Scientist: The target is a bacterial glycine cleavage system H protein, with this sequence: MSTVEKDYQFAPSHEWVKNNNDGTVTIGISNHAQELLGDVVFIELPEQGDEITAGEQFTLVESVKAASDVYAPVSGEIIEINEALEDSPESINQSAFVEGWIVKVKLSEPEQLENLLSYEAYNAGIEE

The binder is a nanobody, numbered sequentially along its chain, and it starts as: EVQLVESGGGLVQAGGSLRLSCVASGITLRGYGNAWYRQPPGNERDWVATIFGDHTQYADSVKGRFTVSRDNAKNTLYLQMNSLEPEDTATYYCWDFDEFIWGQGTLVTVSS

Computed backbone of the complex, before any changes:
Amino acid sequence: MSTVEKDYQFAPSHEWVKNNNDGTVTIGISNHAQELLGDVVFIELPEQGDEITAGEQFTLVESVKAASDVYAPVSGEIIEINEALEDSPESINQSAFVEGWIVKVKLSEPEQLENLLSYEAYNAGIEE
Amino acid sequence: EVQLVESGGGLVQAGGSLRLSCVASGITLRGYGNAWYRQPPGNERDWVATIFGDHTQYADSVKGRFTVSRDNAKNTLYLQMNSLEPEDTATYYCWDFDEFIWGQGTLVTVSS
Repeated sequence: MSTVEKDYQFAPSHEWVKNNNDGTVTIGISNHAQELLGDVVFIELPEQGDEITAGEQFTLVESVKAASDVYAPVSGEIIEINEALEDSPESINQSAFVEGWIVKVKLSEPEQLENLLSYEAYNAGIEE
Repeated sequence: EVQLVESGGGLVQAGGSLRLSCVASGITLRGYGNAWYRQPPGNERDWVATIFGDHTQYADSVKGRFTVSRDNAKNTLYLQMNSLEPEDTATYYCWDFDEFIWGQGTLVTVSS
């Protein structure tokens, strides 16, 4: 049983953040988010070296039903992108918390992690 | 067309209370996420409180004094502020995590 997401933090806009414990985080969208979107067919990946700012859009995900902006849960510099999503965007549907990661970011404001929801708080909120 | 409108700010003495309101139009506030932020004079905008479903979460500086709530029937977000301190002086903004929009802000001034 996978339990990796229990250590993740979450934004109310359905992004998850994995703290890599080295000043960087990995970011993706939650399993709940991919269920709302349906089958993902395209993601507009940002570029390595791009800066993202908490609360601002940094990429776009398109499904067969809709397009959805993905918002930065934290501020920092993108140091890695998941290029496999260009060819296999369905990894977001199939493995949202592991293979569906989108970017790795070097934090510019580590205190922003305190604003994010715990796994338990996030799951309680989406059941409403 | 989509907007958030804050109200309820004003001048209050330290130790006093205010209730801020944020009325949404063009969108429906739901059990998902909304937040209050504040911008003290000459400073950056700081997070104050988040409501997400039934979960509420507060900055340490306001915990125990402020309460965020939402009235879905009135499409309104509230911030009840008690035991106000001069350091709470700021323009208060509401934020919607579905539309990613800010309100215009409402000024709160706490005098000593």

How does it sit on the target?

Colleague: The predictions give it no dependable placement. Every structure and binding effect we discuss is computed rather than measured.

Scientist: Take glutamine in place of the binder's Phe100, in CDR3, which has no contacts we can assign. What would you expect?

Colleague: Stronger binding, probably, and this becomes the working design. It settles onto the target, with Gln100 lying against the target's Tyr71 and hydrogen-bonding to it. An amide can make that bond and a phenyl ring cannot, which may explain the gain.

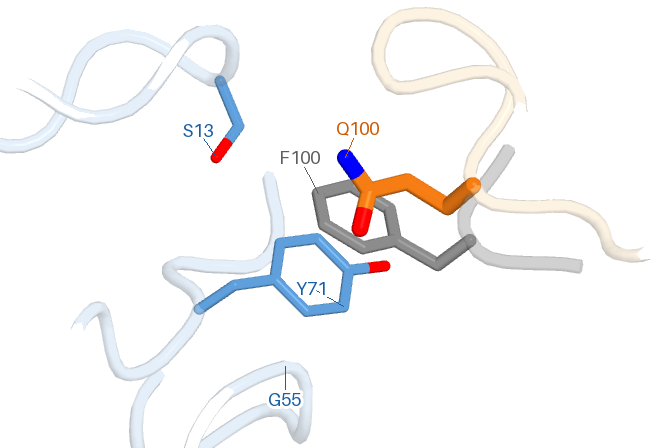
Glutamine replacing Phe100 near the target's Ser13, Gly55 and Tyr71, with the old side chain gray, the new one orange and target residues blue. Throughout, dashed lines are the polar contacts of just the one model drawn; the text counts only contacts that most of the models share.

Scientist: The binder's Phe52, in CDR2, rests on the target's Pro12, Leu117, Tyr122, Gly125 and Ile126. What happens to affinity with leucine in its place?

Colleague: Predicted affinity falls sharply, and the mutant has no reliable placement. Leucine still suits a hydrophobic patch, but with the rest of the binder as it stands, it may not cover the surface as the ring does.

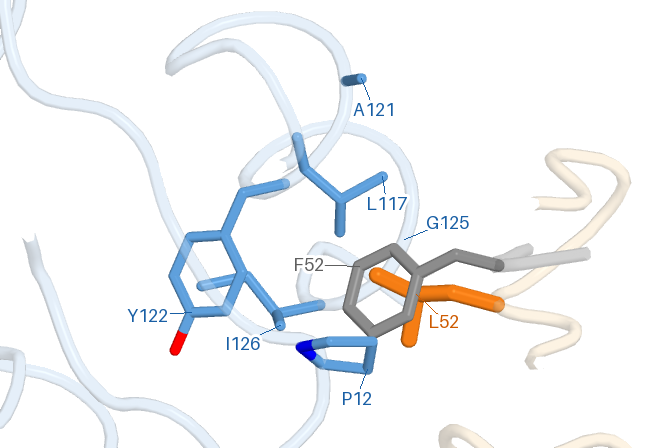
Leucine replacing Phe52, with the target's Pro12, Leu117, Tyr122 and Ile126.

Scientist: The binder's Gln100 has that bond to the target's Tyr71. Is tryptophan in its place likely to strengthen binding?

Colleague: No, it probably weakens it greatly, and the binding position becomes uncertain. Since phenylalanine also fares poorly here, I infer that the site prefers a slim polar side chain to a bulky ring.

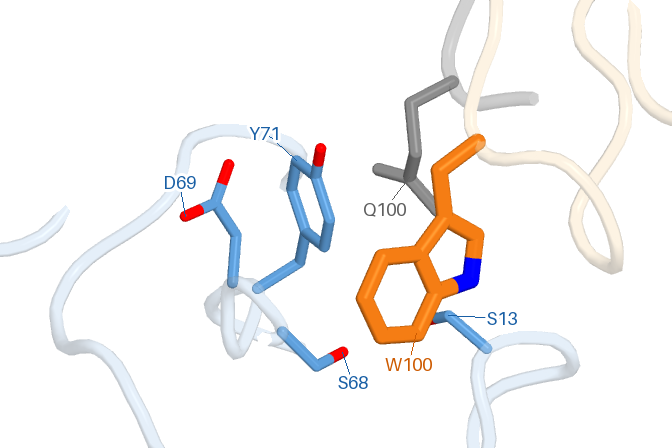
Tryptophan replacing Gln100, with the target's Ser68, Asp69 and Tyr71.

Scientist: Put leucine in place of Phe52, on its hydrophobic patch, and glutamate in place of Thr56, a CDR2 residue with no lasting contact. Does that binder hold more tightly than the working design?

Colleague: No, far less tightly, by prediction, with no settled arrangement. Leucine alone already does that, so we learn only that Glu56 fails to compensate.

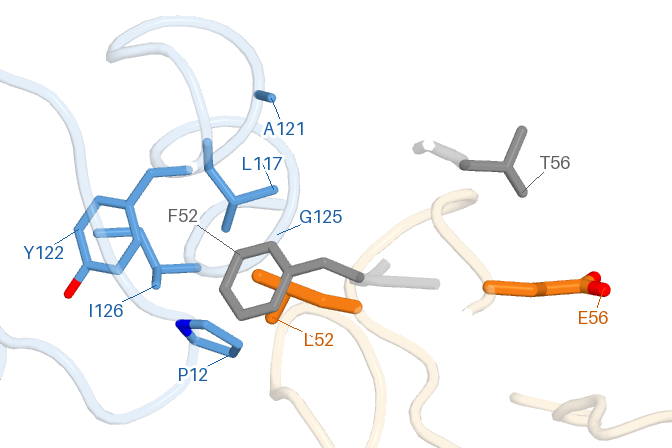
The Leu52 and Glu56 mutant, with the target's Pro12, Tyr122 and Ile126.

Scientist: Pair leucine in place of Phe52 with alanine in place of the binder's Glu99, in CDR3, which makes no consistent contact. Is binding enhanced?

Colleague: No, it is predicted to be greatly diminished, and the complex is ill-defined. Removing an acid might help against an acidic target, but this one is apparently too uninvolved to offset the leucine.

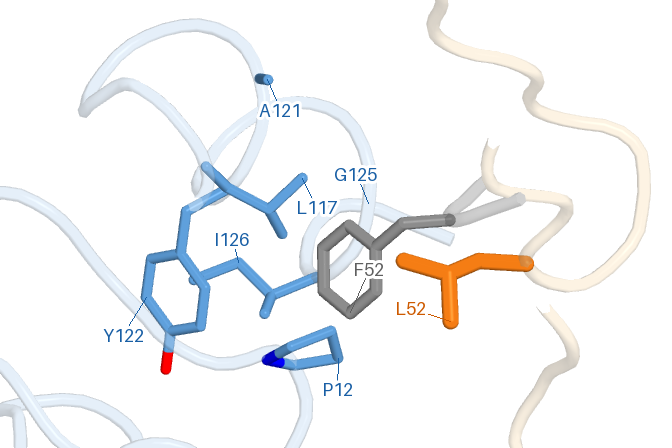
Leucine replacing Phe52, with the target's Leu117, Tyr122 and Ile126.

Scientist: The binder's Gly53, in CDR2, just brushes the target's Gly125. Does glutamate in its place strengthen, weaken or preserve binding?

Colleague: Weakens it greatly, by this estimate, leaving no trustworthy fit. Glycine takes little room and permits unusual backbone angles, so a side chain may crowd the target's helix or strain the loop. The target's nearby Glu128 could add repulsion.

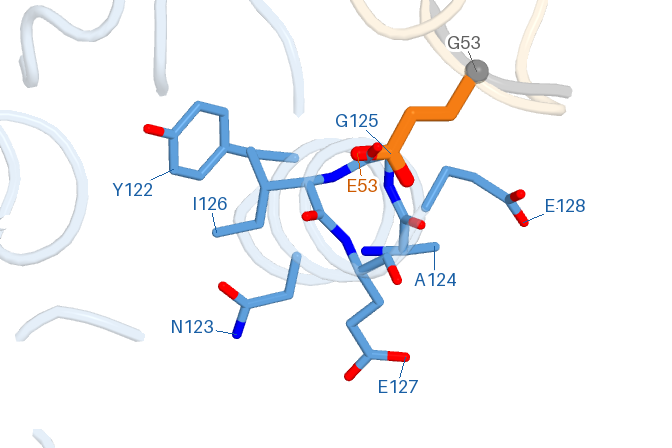
Glutamate replacing Gly53, overlaid on the working design's pose, with the target's Gly125, Glu127 and Glu128.

Scientist: The binder's Asp54, in CDR2, sits near the target's Glu128, both negative. What would you expect from lysine in place of Asp54, plus leucine in place of Phe52 on the patch?

Colleague: Much weaker binding, likely, with no clear docking. Reversing the charge could in principle turn repulsion into attraction, but any benefit is hidden alongside the leucine.

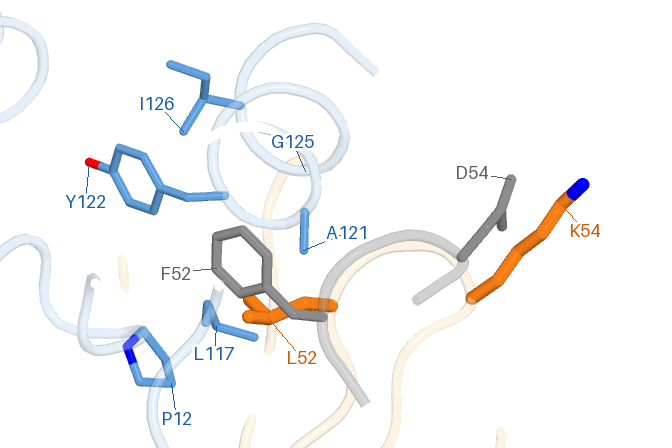
The Leu52 and Lys54 mutant, with the target's Pro12, Tyr122 and Gly125.

Scientist: The binder's Tyr32, in CDR1, leans on the target's His14 and Ile126 and hydrogen-bonds to the target's His32. What happens to affinity with histidine in place of Tyr32?

Colleague: Predicted affinity holds about steady, and the working design keeps tyrosine. The smaller ring makes no persistent contact with the target, so the tyrosine's interactions seem to bring little net benefit.

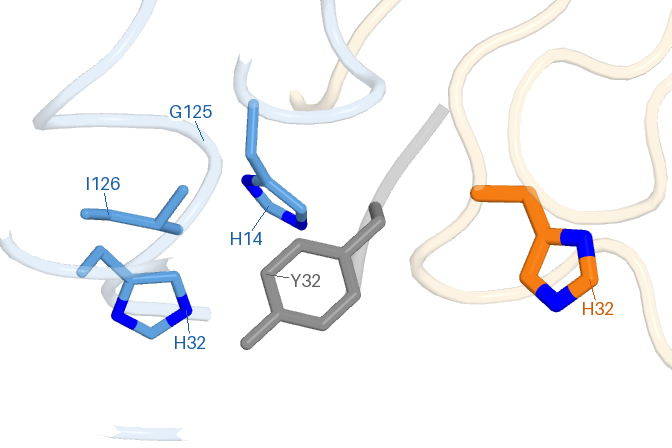
Histidine replacing the binder's Tyr32, with the target's His14, His32 and Ile126.

Scientist: The binder's Gln57, in CDR2, hydrogen-bonds to the target's backbone at Glu114, Asn115 and Leu116. Is arginine in its place likely to strengthen binding?

Colleague: No, it probably weakens it severely, and the binder loses its defined position. Backbone bonds demand precise reach and direction. Glutamine's amide both donates and accepts, whereas arginine's longer side chain only donates and may overshoot.

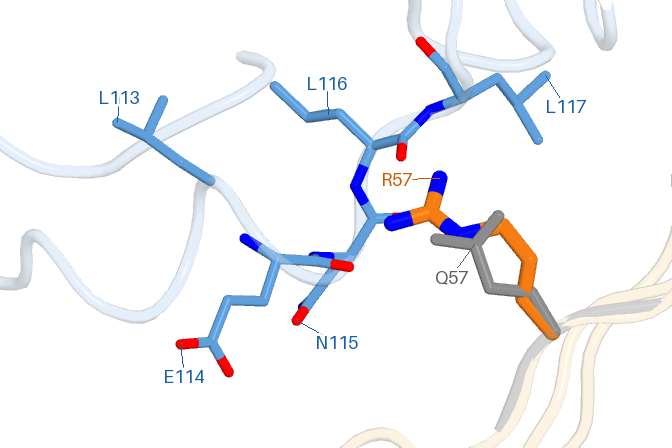
Arginine replacing Gln57, overlaid on the working design's pose, with the target's Glu114, Asn115 and Leu116.

Scientist: Combine serine in place of the binder's Thr28, a CDR1 residue with no regular contact, and leucine in place of Phe52 on the patch. Does it bind more tightly?

Colleague: No, much less tightly in the prediction, and its placement is unresolved. Trimming a methyl group away from the interface presumably does little for the leucine's fit.

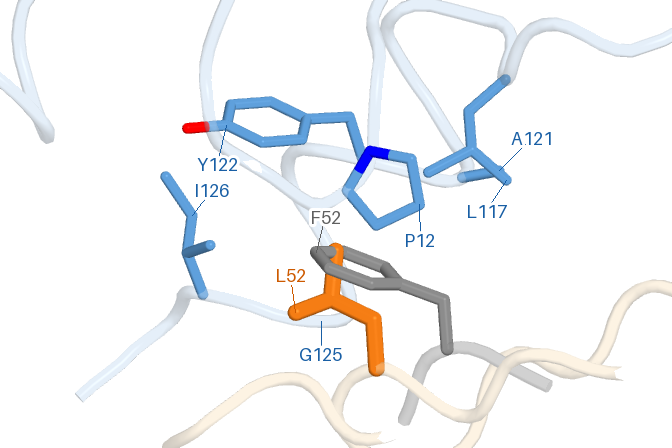
Leucine replacing Phe52, with the target's Pro12, Ala121 and Tyr122.

Scientist: The binder's Gly31, in CDR1, grazes the target's Gly125 and Glu128. Is binding enhanced by methionine in its place, with tyrosine in place of Phe52 on the patch?

Colleague: No, computed binding is greatly diminished, with no convincing complex. Methionine adds bulk near the target, and tyrosine brings a hydroxyl to a greasy surface. Either could be responsible.

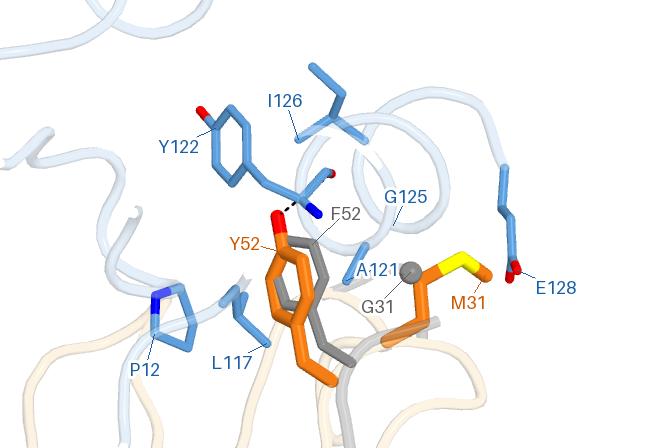
Methionine replacing Gly31 and tyrosine replacing Phe52, with the target's Tyr122, Gly125 and Glu128.

Scientist: What is your estimate for glutamine in place of the binder's Gly53, which skims the target's Gly125?

Colleague: It weakens binding greatly, by this estimate, and no stable position emerges. Neutral glutamine fails as glutamate does, which points to size or backbone shape more than charge.

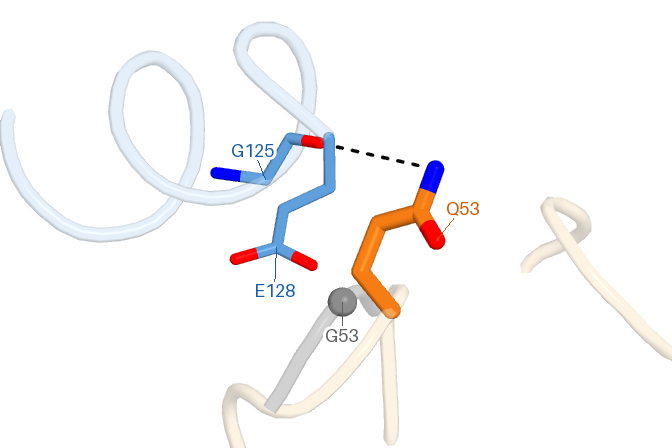
Glutamine replacing Gly53, with the target's Gly125 and Glu128.

Scientist: The binder's Phe97, in CDR3, touches the target's Pro12, as Phe52 does. What would you expect from methionine in place of Phe52 and tryptophan in place of Phe97?

Colleague: Far weaker binding, likely, with the docking left in doubt. One side chain grows more flexible and the other bulkier, possibly spoiling the fit around Pro12, but I can't separate their effects.

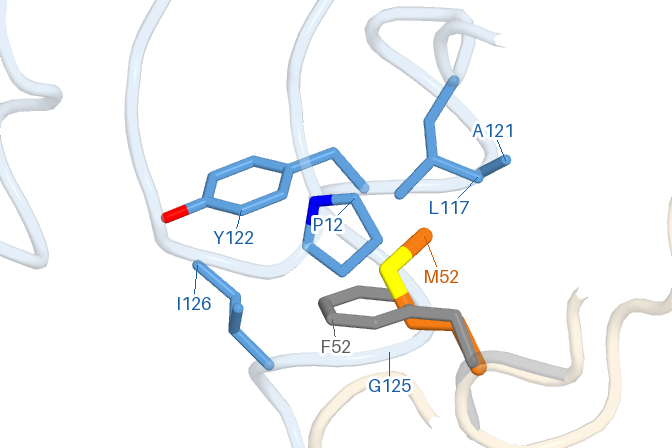
Methionine replacing Phe52, overlaid on the working design's pose, with the target's Pro12, Leu117 and Tyr122.

Scientist: What happens to affinity with just methionine in place of the binder's Phe97, against the target's Pro12?

Colleague: Predicted affinity falls steeply, and the binder has no firm seat. A flat aromatic face stacks well on proline, and a flexible chain is probably a poor substitute.

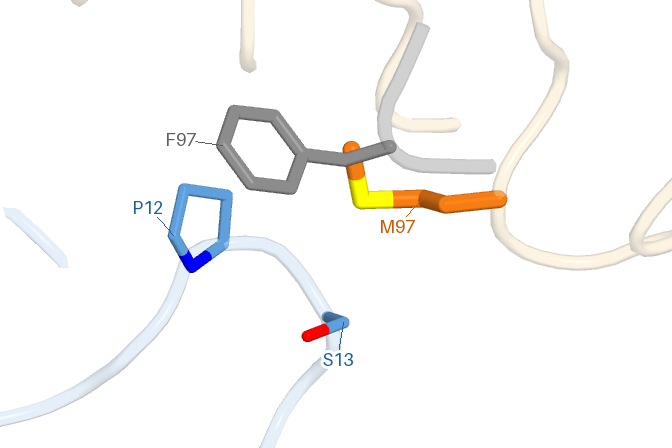
Methionine replacing Phe97, with the target's Pro12 and Ser13.

Scientist: The binder's Gln57 bonds to the target's backbone around Asn115, and Gln100 to the target's Tyr71. Are histidine in place of Gln57 and glutamate in place of Gln100 likely to strengthen binding?

Colleague: No, they probably weaken it greatly, and the arrangement cannot be pinned down. Histidine may lack the amide's reach, while glutamate brings negative charge near the target's Asp69. Neither swap can be blamed individually.

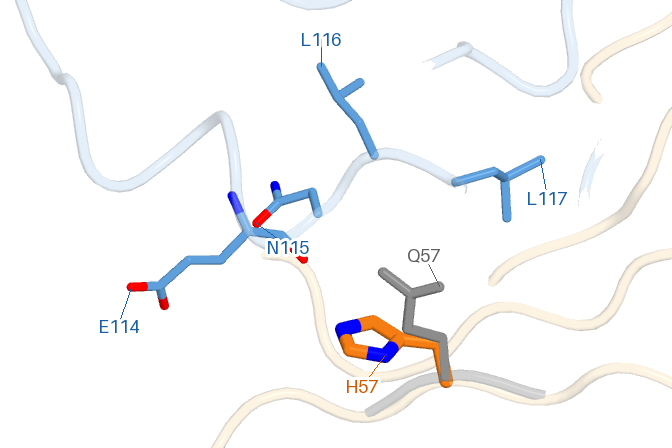
Histidine replacing Gln57, overlaid on the working design's pose, with the target's Glu114, Asn115 and Leu116.

Scientist: Take histidine in place of the binder's Tyr32, which meets the target's His14, His32 and Ile126, with leucine in place of Phe52 on the patch. Does this mutant bind more tightly?

Colleague: Yes, far more tightly, as predicted, and both swaps join the working design. The binder shifts. Its Leu52 rests on the target's Pro12, Tyr122, Gly125 and Ile126, while its His32 holds no lasting contact.

Its Arg30 now lies against the target's Glu128, the backbone of its Gly31 bonds to that same residue, and its framework Tyr37 bonds to the backbone of the target's Gly55. Binder Asp54 no longer sits beside Glu128, though binder Trp47 and His55 give up contacts with the target's Asn115 and Ala121, respectively.

Alone, the histidine is about neutral and the leucine strongly harmful in the predictions, so the gain belongs to the pair. Both old rings touched the target's Ile126, and shrinking them together may allow a new seating.

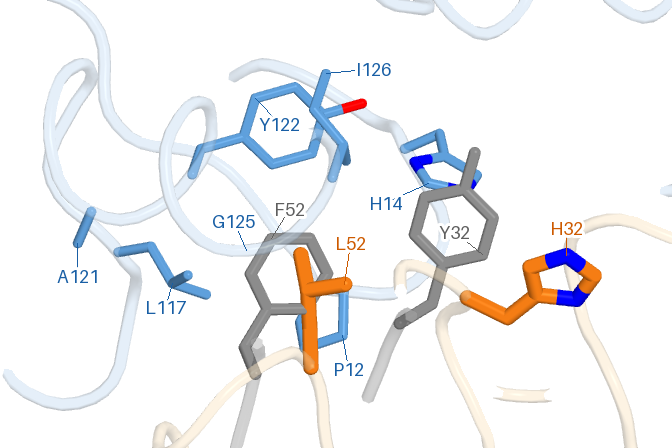
Leucine replacing Phe52 and histidine replacing Tyr32, with the target's Pro12, His14, Tyr122 and Ile126.

Scientist: The binder's Phe97 now lies against the target's Ser13 and Tyr71. Is binding enhanced by methionine in its place?

Colleague: No, it is predicted to be greatly diminished. The mutant still docks, but Met97 touches the target's Ser13 and His14 and leaves Tyr71. Methionine does poorly in both settings, suggesting that this position needs the flat ring.

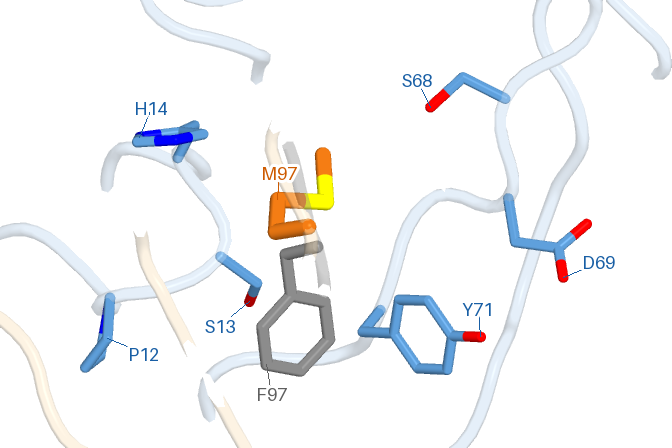
Methionine replacing Phe97, with the target's Ser13, His14 and Tyr71.

Scientist: Which design is best overall?

Colleague: The one carrying His32, Leu52 and Gln100, predicted to bind far better than the start, with moderate confidence in its interface: EVQLVESGGGLVQAGGSLRLSCVASGITLRGHGNAWYRQPPGNERDWVATILGDHTQYADSVKGRFTVSRDNAKNTLYLQMNSLEPEDTATYYCWDFDEQIWGQGTLVTVSS

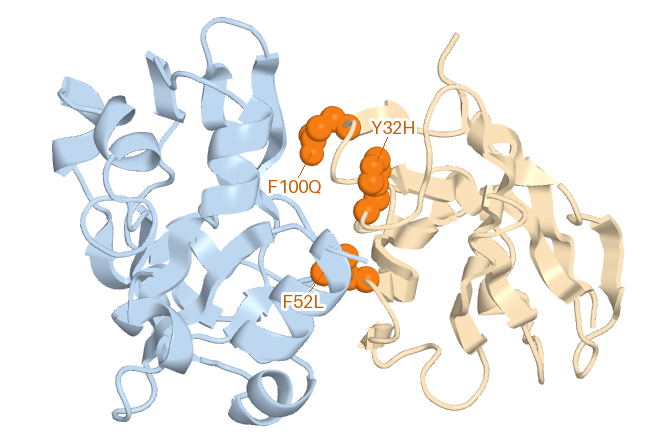
The whole final complex, with the target pale blue, the binder pale orange and side chains that differ from the start as orange spheres.

Scientist: So what does this target want from a binder?

Colleague: The predictions favor hydrophobic cover for the target's Pro12, Tyr122, Gly125 and Ile126. Binder Leu52 supplies it best, but only when paired with His32. They also favor aromatics against the target's Tyr71, supplied by Phe97 and the untested Trp95.

Around these, they favor neutral amides. Binder Gln57 bonds to the target's Asn115 backbone, and Gln100, in the final arrangement, to the target's Ser68 and Asp69 backbone. Binder Asp98 bonds to the target's His14, and framework Arg70 forms a salt bridge with the target's Glu128, though no swap tests either. Binder Asp46 and Asp60 remain near the target's Glu56 and Glu109, so some repulsion may persist.

The predictions argue against long side chains at binder position 53, arginine at 57, methionine at 97, large rings at 100, and leucine at 52 while Tyr32 remains.